Reading the interface between a helical minibinder and a DUF3718 protein

The target is a DUF3718 domain-containing protein from Pseudoalteromonas: MKRTALLTSALALGLLSTTAAADSSKFVAADNSAGTELCMAITKNSPLKLRRSMKEHYVNTYTMENKLACNDLTVRQFASLYGFDRSLKVLNIERLTETSIRDLAAKNDTDSFMVYGSK

The starting design is a minibinder of 63 residues: NSMSRSQKLKQLRYVQSLMMRVHSMMLELRAQGKEKSKEYKQLRRSLRWLFRIHRIIVRSLNQ

Structure prediction before any mutation:
């Protein structure tokens, strides 16, 4: 995540923490494209930030679900796999994975990794 | 059925850990510029397969 996002993520992490989200620096934007910014907004698991990013980029939930890819995954796959439940809720997307999987993501001690969105 | 809910949840956790490992390997290959390689495409196919397996197990829990 970007430096300003790190400060914001620290506050959000206090509410819905996973191990990855608690470290605030886990997700790093690969570029400044609209797709990458939307994917980064998904990783913040914040309804406000996601809605803001969607408004800034003039996209609706249909585009997010059907046209955007994050790290070569559909938004549903990406958010389900890494436990961005609040982002899924904002997008009205049914989760693909069991809720307890979020706990496994919290135990994954992976350092930061790059986020890239489709164009 | 023969598997308990606890065993199914353990199986889901295992499958998800594999999914995350496969995805991490894909991202490493992409960082090396190898997103069009045979290795990357095989990992992508494996990940799609793992998502399918995970879905089957989840449906089993909801029955």

The site combines a helical patch of the target, carrying Gln77, Leu81 and Tyr82, with loop residues around Asn71 to Leu73 and Leu96 to Glu98. On the binder's first helix, Gln16, Met19 and Met20 gather around target Leu81, His23 hydrogen bonds to target Tyr82 and the Asn71 backbone, and Arg30 pairs with target Asp72. On its second helix, Phe51 lies against target Gln77, Leu81 and Leu96. Throughout, residues numbered 63 or lower are the binder's, and higher numbers are the target's.

Every structure and outcome here is computed, so a prediction of the interface, not an experiment, settles each comparison. Each trial mutates the best design so far, called the reference, and is judged against it.

Trial 1 makes R5K and R30N. Relative to the starting design, the pair is predicted to favor complex formation. Position 5 has no lasting contact with either side chain. Arg30 forms a salt bridge with target Asp72 and both packs against and hydrogen bonds to Tyr116, whereas the shorter, neutral Asn30 only hydrogen bonds to Asp72. That local loss does not explain the gain, but the binder also shifts, bringing His23 onto target Leu81 and Phe51 onto Leu73. Both mutations enter the reference.

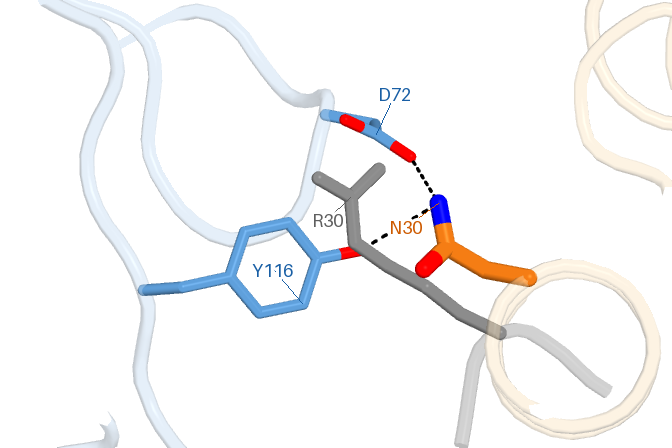
R30N beside target Asp72 and Tyr116, with the old side chain in gray, the new one in orange and target residues in blue. In every panel, a dashed line is a polar contact in that particular model; the text counts only contacts that most of the models share.

In trial 2, the predicted verdict on S24Q and N30R is reduced binding. Gln24 reaches target Phe113, where serine had no regular partner, and Arg30 regains its salt bridge to Asp72. As the binder moves, however, Gln16 loses its hydrogen bond to the target Leu81 backbone and Arg59 its salt bridge to Glu94. These distant losses may outweigh the local gains. The reference stays.

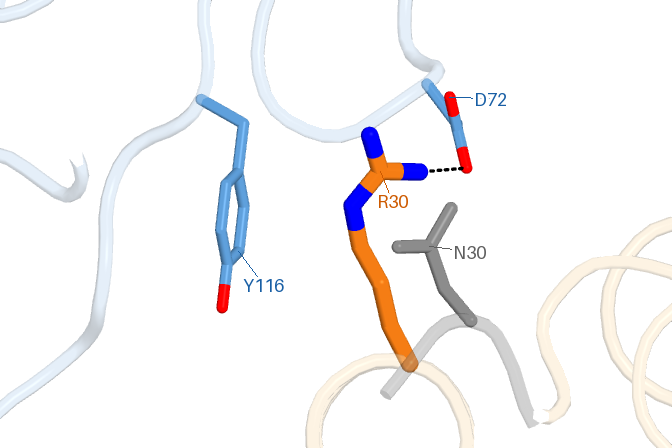
N30R with target Asp72 and Tyr116.

Trial 3 brings R13T and R55A, which here lower predicted binding. Thr13 still touches target Leu104, and Ala55 removes a positive charge near target Arg76, which on its face should help. Yet the binder settles differently, giving up the hydrogen bond from Asn30 to target Asp72 and the packing of Phe51 against Leu81. The rearrangement may cost more than the relieved repulsion returns, and neither mutation is kept.

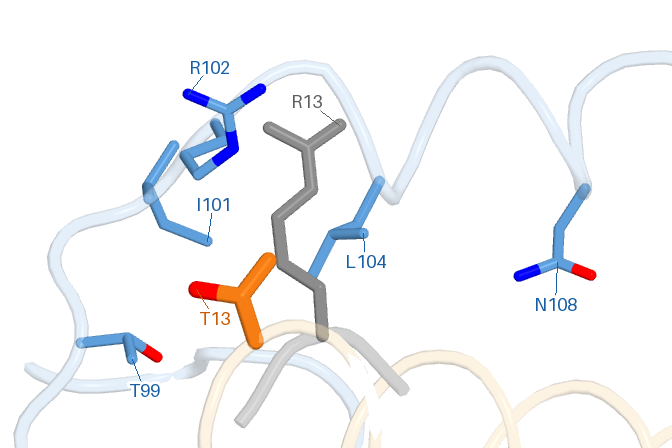
R13T near target Ile101, Arg102 and Leu104.

Trial 4 combines Q16E, M20I and S24Q. Relative to the reference, they are predicted to strongly disfavor complex formation. In the reference, Gln16 hydrogen bonds to the target Leu81 backbone and Met20 lies against Leu81 and Tyr82. Glutamate lacks the amide's hydrogen bond donor, and isoleucine is shorter and stiffer than methionine. The variant cannot be placed reliably on the target, however, so there are no new contacts to show which change matters.

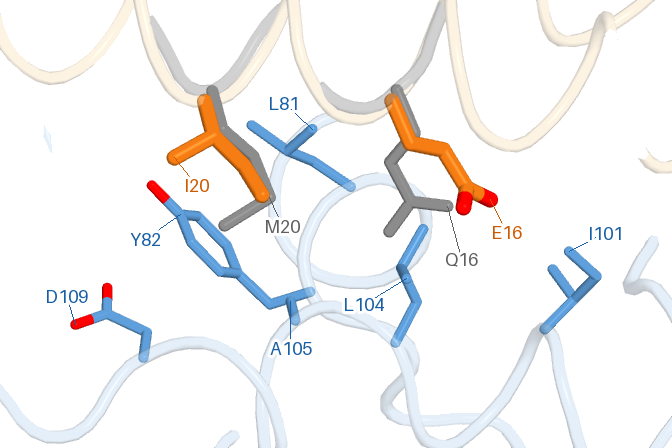
Q16E and M20I near target Leu81, Tyr82 and Ile101, with the variant overlaid on the reference pose.

In trial 5, the computed verdict on L12D, R55I and L61K is greatly reduced binding, with no dependable bound arrangement. Ile55 removes the like charge near target Arg76. Leu12 and Leu61 both rest on target Leu96 in the reference, so putting charged groups in their place plausibly dismantles a small hydrophobic cluster.

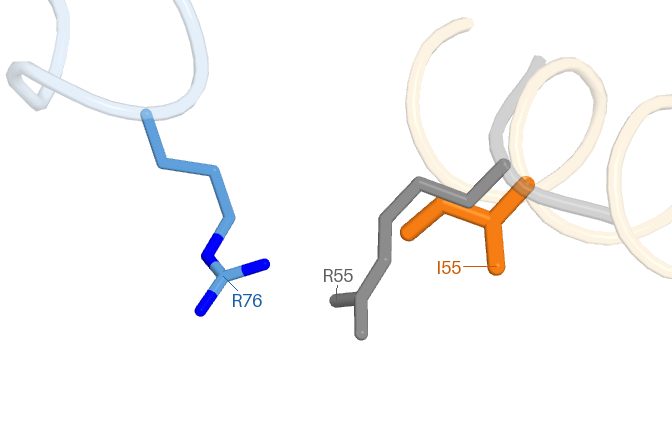
R55I near target Arg76, with the variant overlaid on the reference pose.

Trial 6 makes M19W, F51T and V58Y. Here they sharply lower predicted binding and leave the binder's position uncertain. In the reference, Met19 touches target Leu81, Phe51 covers Leu73, Gln77 and Leu81, and Val58 fits against Arg95 and Leu96. Tryptophan and tyrosine may crowd their sites while threonine leaves a gap, but these effects cannot be separated.

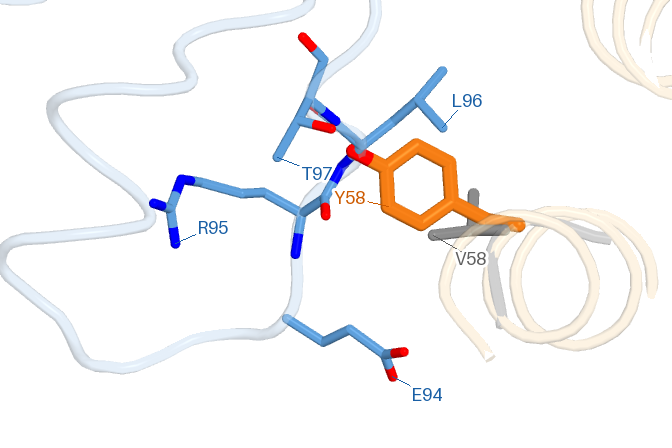
V58Y beside target Glu94 to Thr97, with the variant overlaid on the reference pose.

Trial 7 introduces L12Y, F51L and N62K. Relative to the reference, this set seems to strongly disfavor the modelled complex, and no trustworthy placement emerges. Leucine keeps position 51 hydrophobic but lacks the broad aromatic face. Tyrosine adds bulk where Leu12 meets target Leu96, and lysine replaces an asparagine that hydrogen bonds to the target Arg95 backbone. Any of these could contribute.

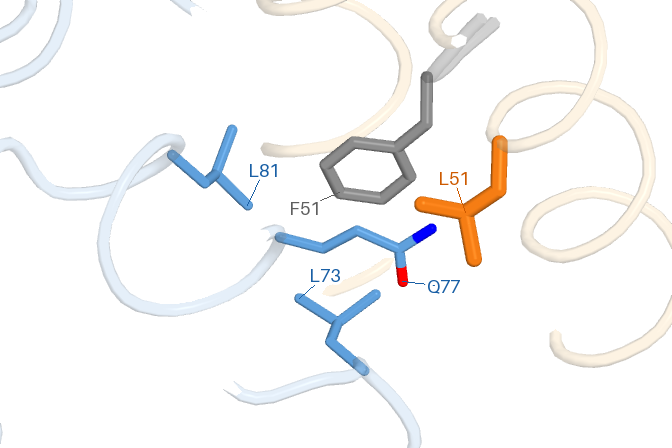
F51L with target Leu73, Gln77 and Leu81.

In trial 8, the verdict on K5R, V58A and N62Q is reduced predicted binding. Position 5 stays out of contact. Ala58 gives up valine's packing against target Arg95 and Leu96 and only grazes Glu98. Gln62 keeps an amide but loses the hydrogen bond to the Arg95 backbone. Binder Arg59 and Leu61 also lose packing, which suggests that the end of the second helix loosens.

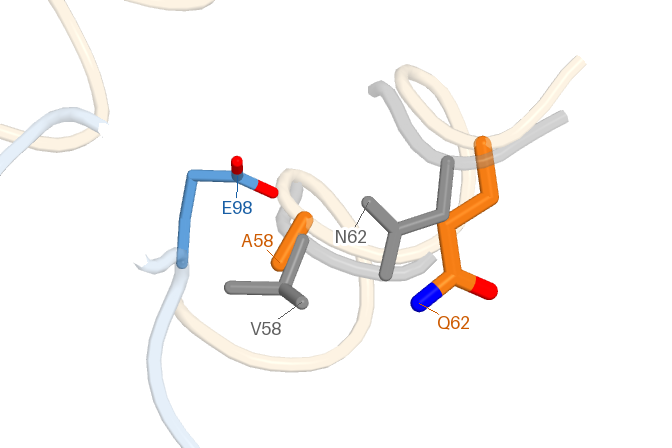
N62Q and V58A near target Glu98, with the reference binder overlaid on the new pose.

Trial 9 tests L9I, L47Y and V58Y, which here lower modelled binding by a wide margin and leave no reliable complex. In the reference, Leu9 has no regular partner and Leu47 only brushes target Leu73. As in trial 6, tyrosine may be too large for valine's place against target Arg95 and Leu96, though neither trial tests it alone.

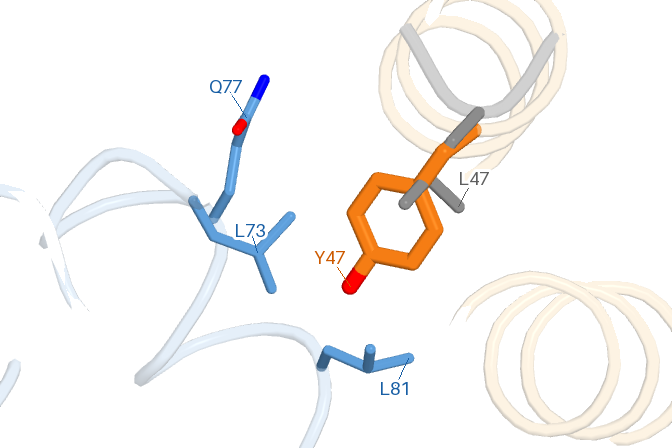
L47Y near target Leu73, Gln77 and Leu81, with the variant overlaid on the reference pose.

Trial 10 pairs K5R with Y14F. Relative to the reference, they are predicted to heavily disfavor complex formation, and the binder finds no well-defined position. Both changes are conservative, and neither position holds a lasting target contact in the reference. The contacts do not explain this result.

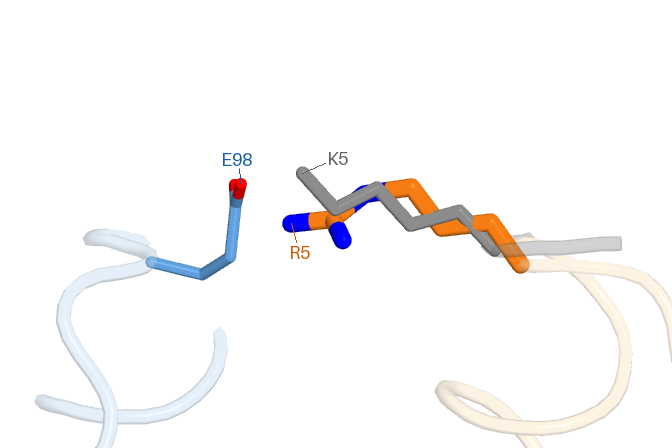
K5R and target Glu98, with the variant overlaid on the reference pose.

In trial 11, the modelled verdict on L27F and F51A is much weaker binding, without a credible bound structure. Binder Leu27 sits among target Asn71, Phe113 and Tyr116, where a rigid ring may fit poorly. Alanine at 51 removes the ring that covers target Leu73, Gln77 and Leu81, probably sacrificing buried surface.

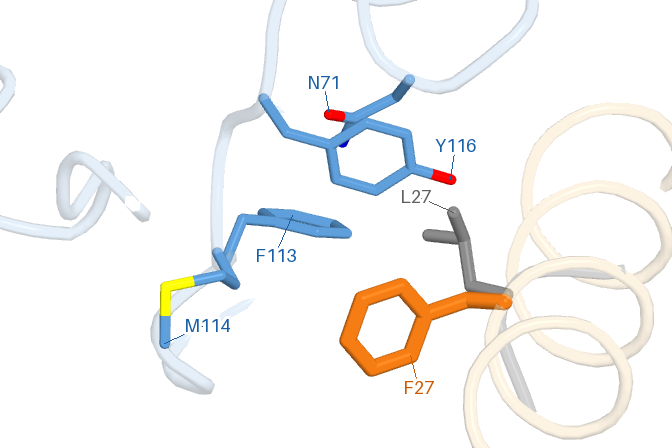
L27F among target Asn71, Phe113 and Tyr116, with the variant overlaid on the reference pose.

Trial 12 makes L12V and N62D. Here the pair greatly lowers expected binding, and the docking becomes uncertain. Valine has less reach toward target Leu96 than leucine. If Asn62 donates its hydrogen bond to the target Arg95 backbone, aspartate cannot take over, and it would also bring negative charge near Glu94.

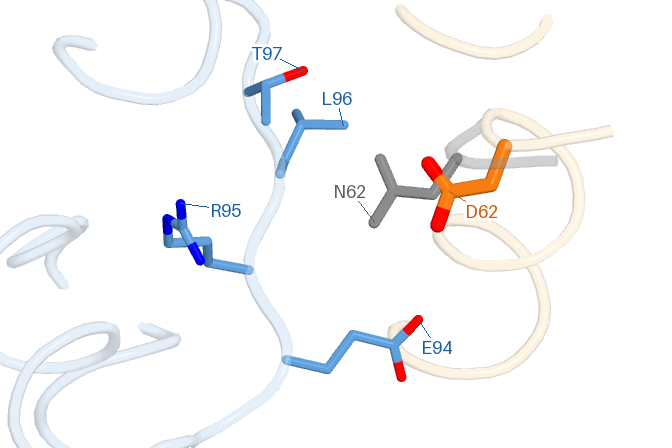
N62D beside target Glu94 to Thr97, with the variant overlaid on the reference pose.

Trial 13 introduces Q16L and R55Y. Relative to the reference, they seem to strongly disfavor the computed complex, whose geometry is no longer dependable. A leucine side chain cannot reproduce the hydrogen bond from Gln16 to the target Leu81 backbone. Tyrosine removes the like charge near target Arg76 but adds a bulky ring. Either change could be responsible.

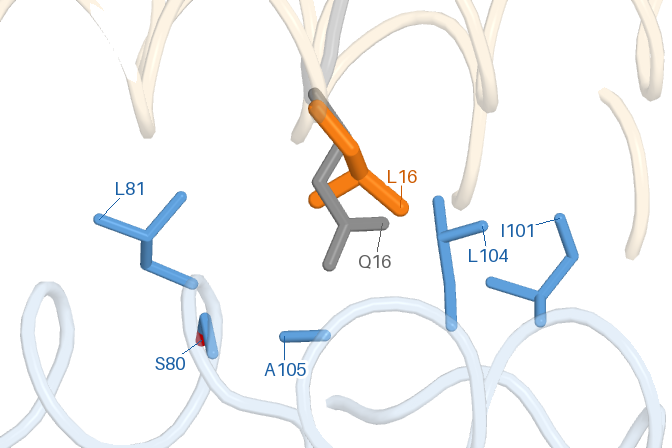
Q16L near target Ser80, Leu81 and Ile101, with the variant overlaid on the reference pose.

In trial 14, the predicted verdict on Q16K, F51V and R59H is sharply reduced binding, with no settled placement. Each mutation alters a working contact: Gln16 with the target Leu81 backbone, Phe51 with the patch around Leu73, and Arg59 with Glu94. Valine covers less surface than a ring, and the shorter, mostly neutral histidine is a poor salt bridge partner. The reference remains the design from trial 1.

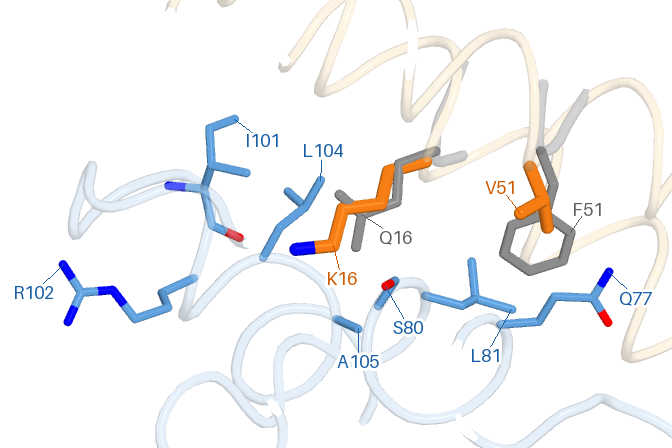
Q16K and F51V near target Gln77, Leu81 and Ile101, with the variant overlaid on the reference pose.

Trial 15 combines M20I, L27M and N30R. Here they raise predicted binding. Ile20 keeps target Leu81 and exchanges Tyr82 for Ala105, while Met27 keeps Asn71 and Tyr116 but leaves Phe113. Arg30 restores the salt bridge to Asp72 and leans on Tyr116. The binder shifts, bringing His23 against target Asn71 and His54 against Thr97, and lifting Phe51 off Leu73 and Leu81. M20I and N30R have each appeared in a losing set, so their value probably depends on the accompanying changes; flexible Met27 may help accommodate the arginine a turn away. All three are carried forward.

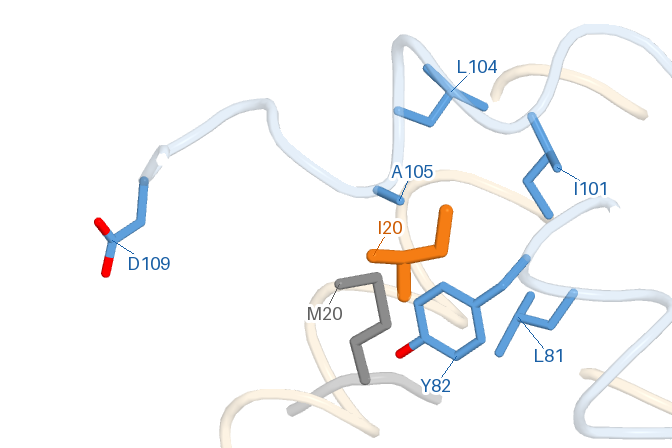
M20I with target Leu81, Tyr82 and Ala105.

Trial 16 makes Q16E and S17N. Relative to the new reference, the pair is predicted to strongly favor complex formation. Gln16 by now simply rests against target Thr97. After a further shift, Glu16 lies along Thr97, Glu98 and Thr99, hydrogen bonding to the backbone of Glu98 and Thr99 and to the Thr99 side chain. A carboxylate suits a loop that offers backbone NH groups and a hydroxyl. Asn17 packs against target Leu104, which serine only skims, and Phe51 regains Leu73.

The Glu16 network is the likeliest source of the gain, although it is not isolated from S17N. Q16E also appears in trial 4, where the glutamine it replaces is bonded to the target Leu81 backbone. The contrast suggests that glutamate pays only when the helix presents it to suitable donors. Both mutations join the reference.

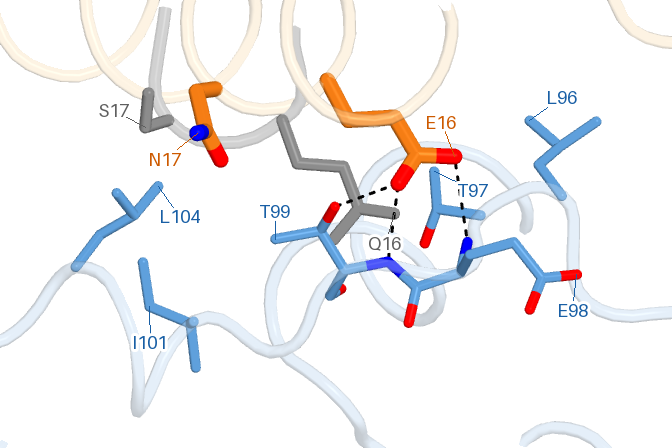
Q16E and S17N with target Thr97, Glu98, Thr99 and Leu104.

In trial 17, the computed verdict on L9E, N17S and S24Q is improved binding. Position 9 stays away from the target, Ser17 returns to a glancing contact with Leu104, and Gln24 lightly touches Ile101 as well as Tyr82. Binder Ile20 gains packing against target Thr99, while Glu16 no longer packs against Glu98, nor His54 against Thr97. These small exchanges give no clear explanation, and S24Q has also been part of losing sets. All three mutations are kept.

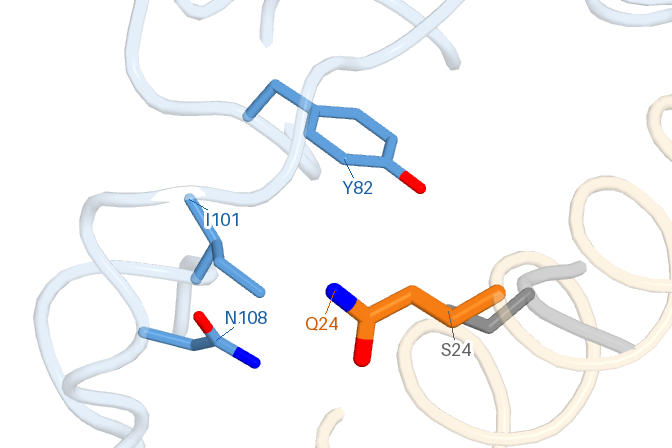
S24Q near target Tyr82, Ile101 and Asn108.

Trial 18 tests H23M and F51S. Here they steeply lower predicted binding and leave no convincing bound structure. Methionine cannot reproduce the hydrogen bonds from His23 to target Tyr82 and the Asn71 backbone, and small, polar serine cannot cover Leu73, Gln77 and Leu96 as Phe51 does. Both losses plausibly matter, and neither mutation is kept.

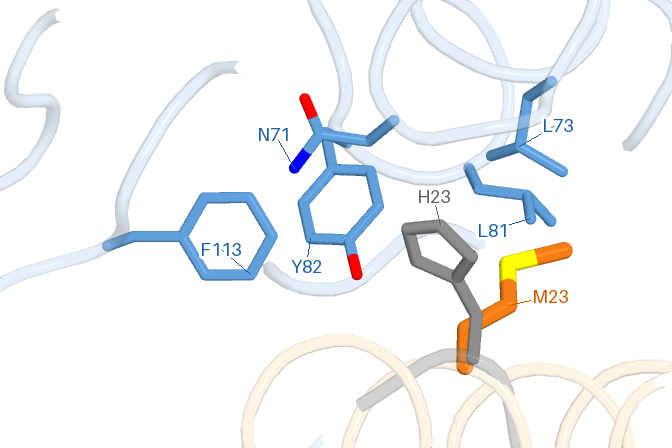
H23M near target Asn71, Leu73 and Tyr82, with the variant overlaid on the reference pose.

The best design overall comes from trial 17 and is predicted to bind far better than the start. It carries R5K, L9E, Q16E, M20I, S24Q and L27M: NSMSKSQKEKQLRYVESLMIRVHQMMMELRAQGKEKSKEYKQLRRSLRWLFRIHRIIVRSLNQ

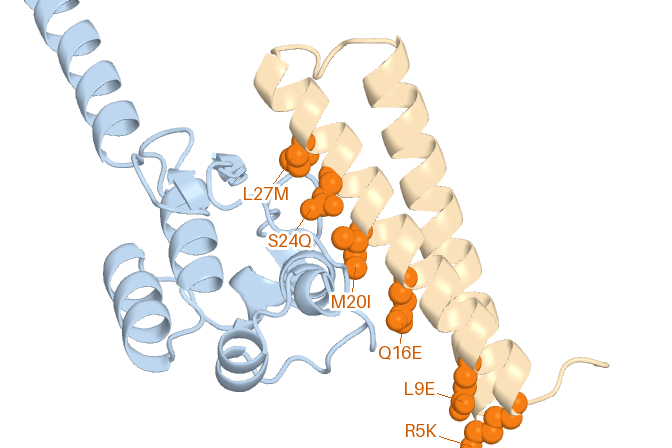
The final complex, with the target in pale blue, the binder in pale orange and side chains that differ from the start as orange spheres.

For this target, the predictions favor a first helix with a hydrophobic middle between polar anchors. At one end, binder Glu16 accepts hydrogen bonds from the target loop at Glu98 and Thr99. At the other, Arg30 pairs with target Asp72, supported by Tyr40 from the second helix, although asparagine at 30 also serves in an earlier setting. Between them, Met19 and Ile20 cover target Leu81, with Ile20 extending to Thr99, Ser100, Ile101 and Leu104. His23 supplies a ring that both packs and hydrogen bonds around target Asn71, Leu73 and Tyr82, and Met27 lies against Asn71 and Phe113. On the second helix, the favored design sets Phe51 against target Leu73, Gln77 and Leu96, with His54 also on Leu96.

The predictions argue against shrinking Phe51, since every set that does so fares far worse, though it is never changed alone. With the same caution, they disfavor leucine or lysine at 16, methionine at 23, tyrosine or alanine at 58, and replacing Leu12 or Asn62. At positions 16, 20, 24 and 30, the same mutation appears in both winning and losing sets, so the preferred side chains are best treated as a combination suited to one way of sitting on the target.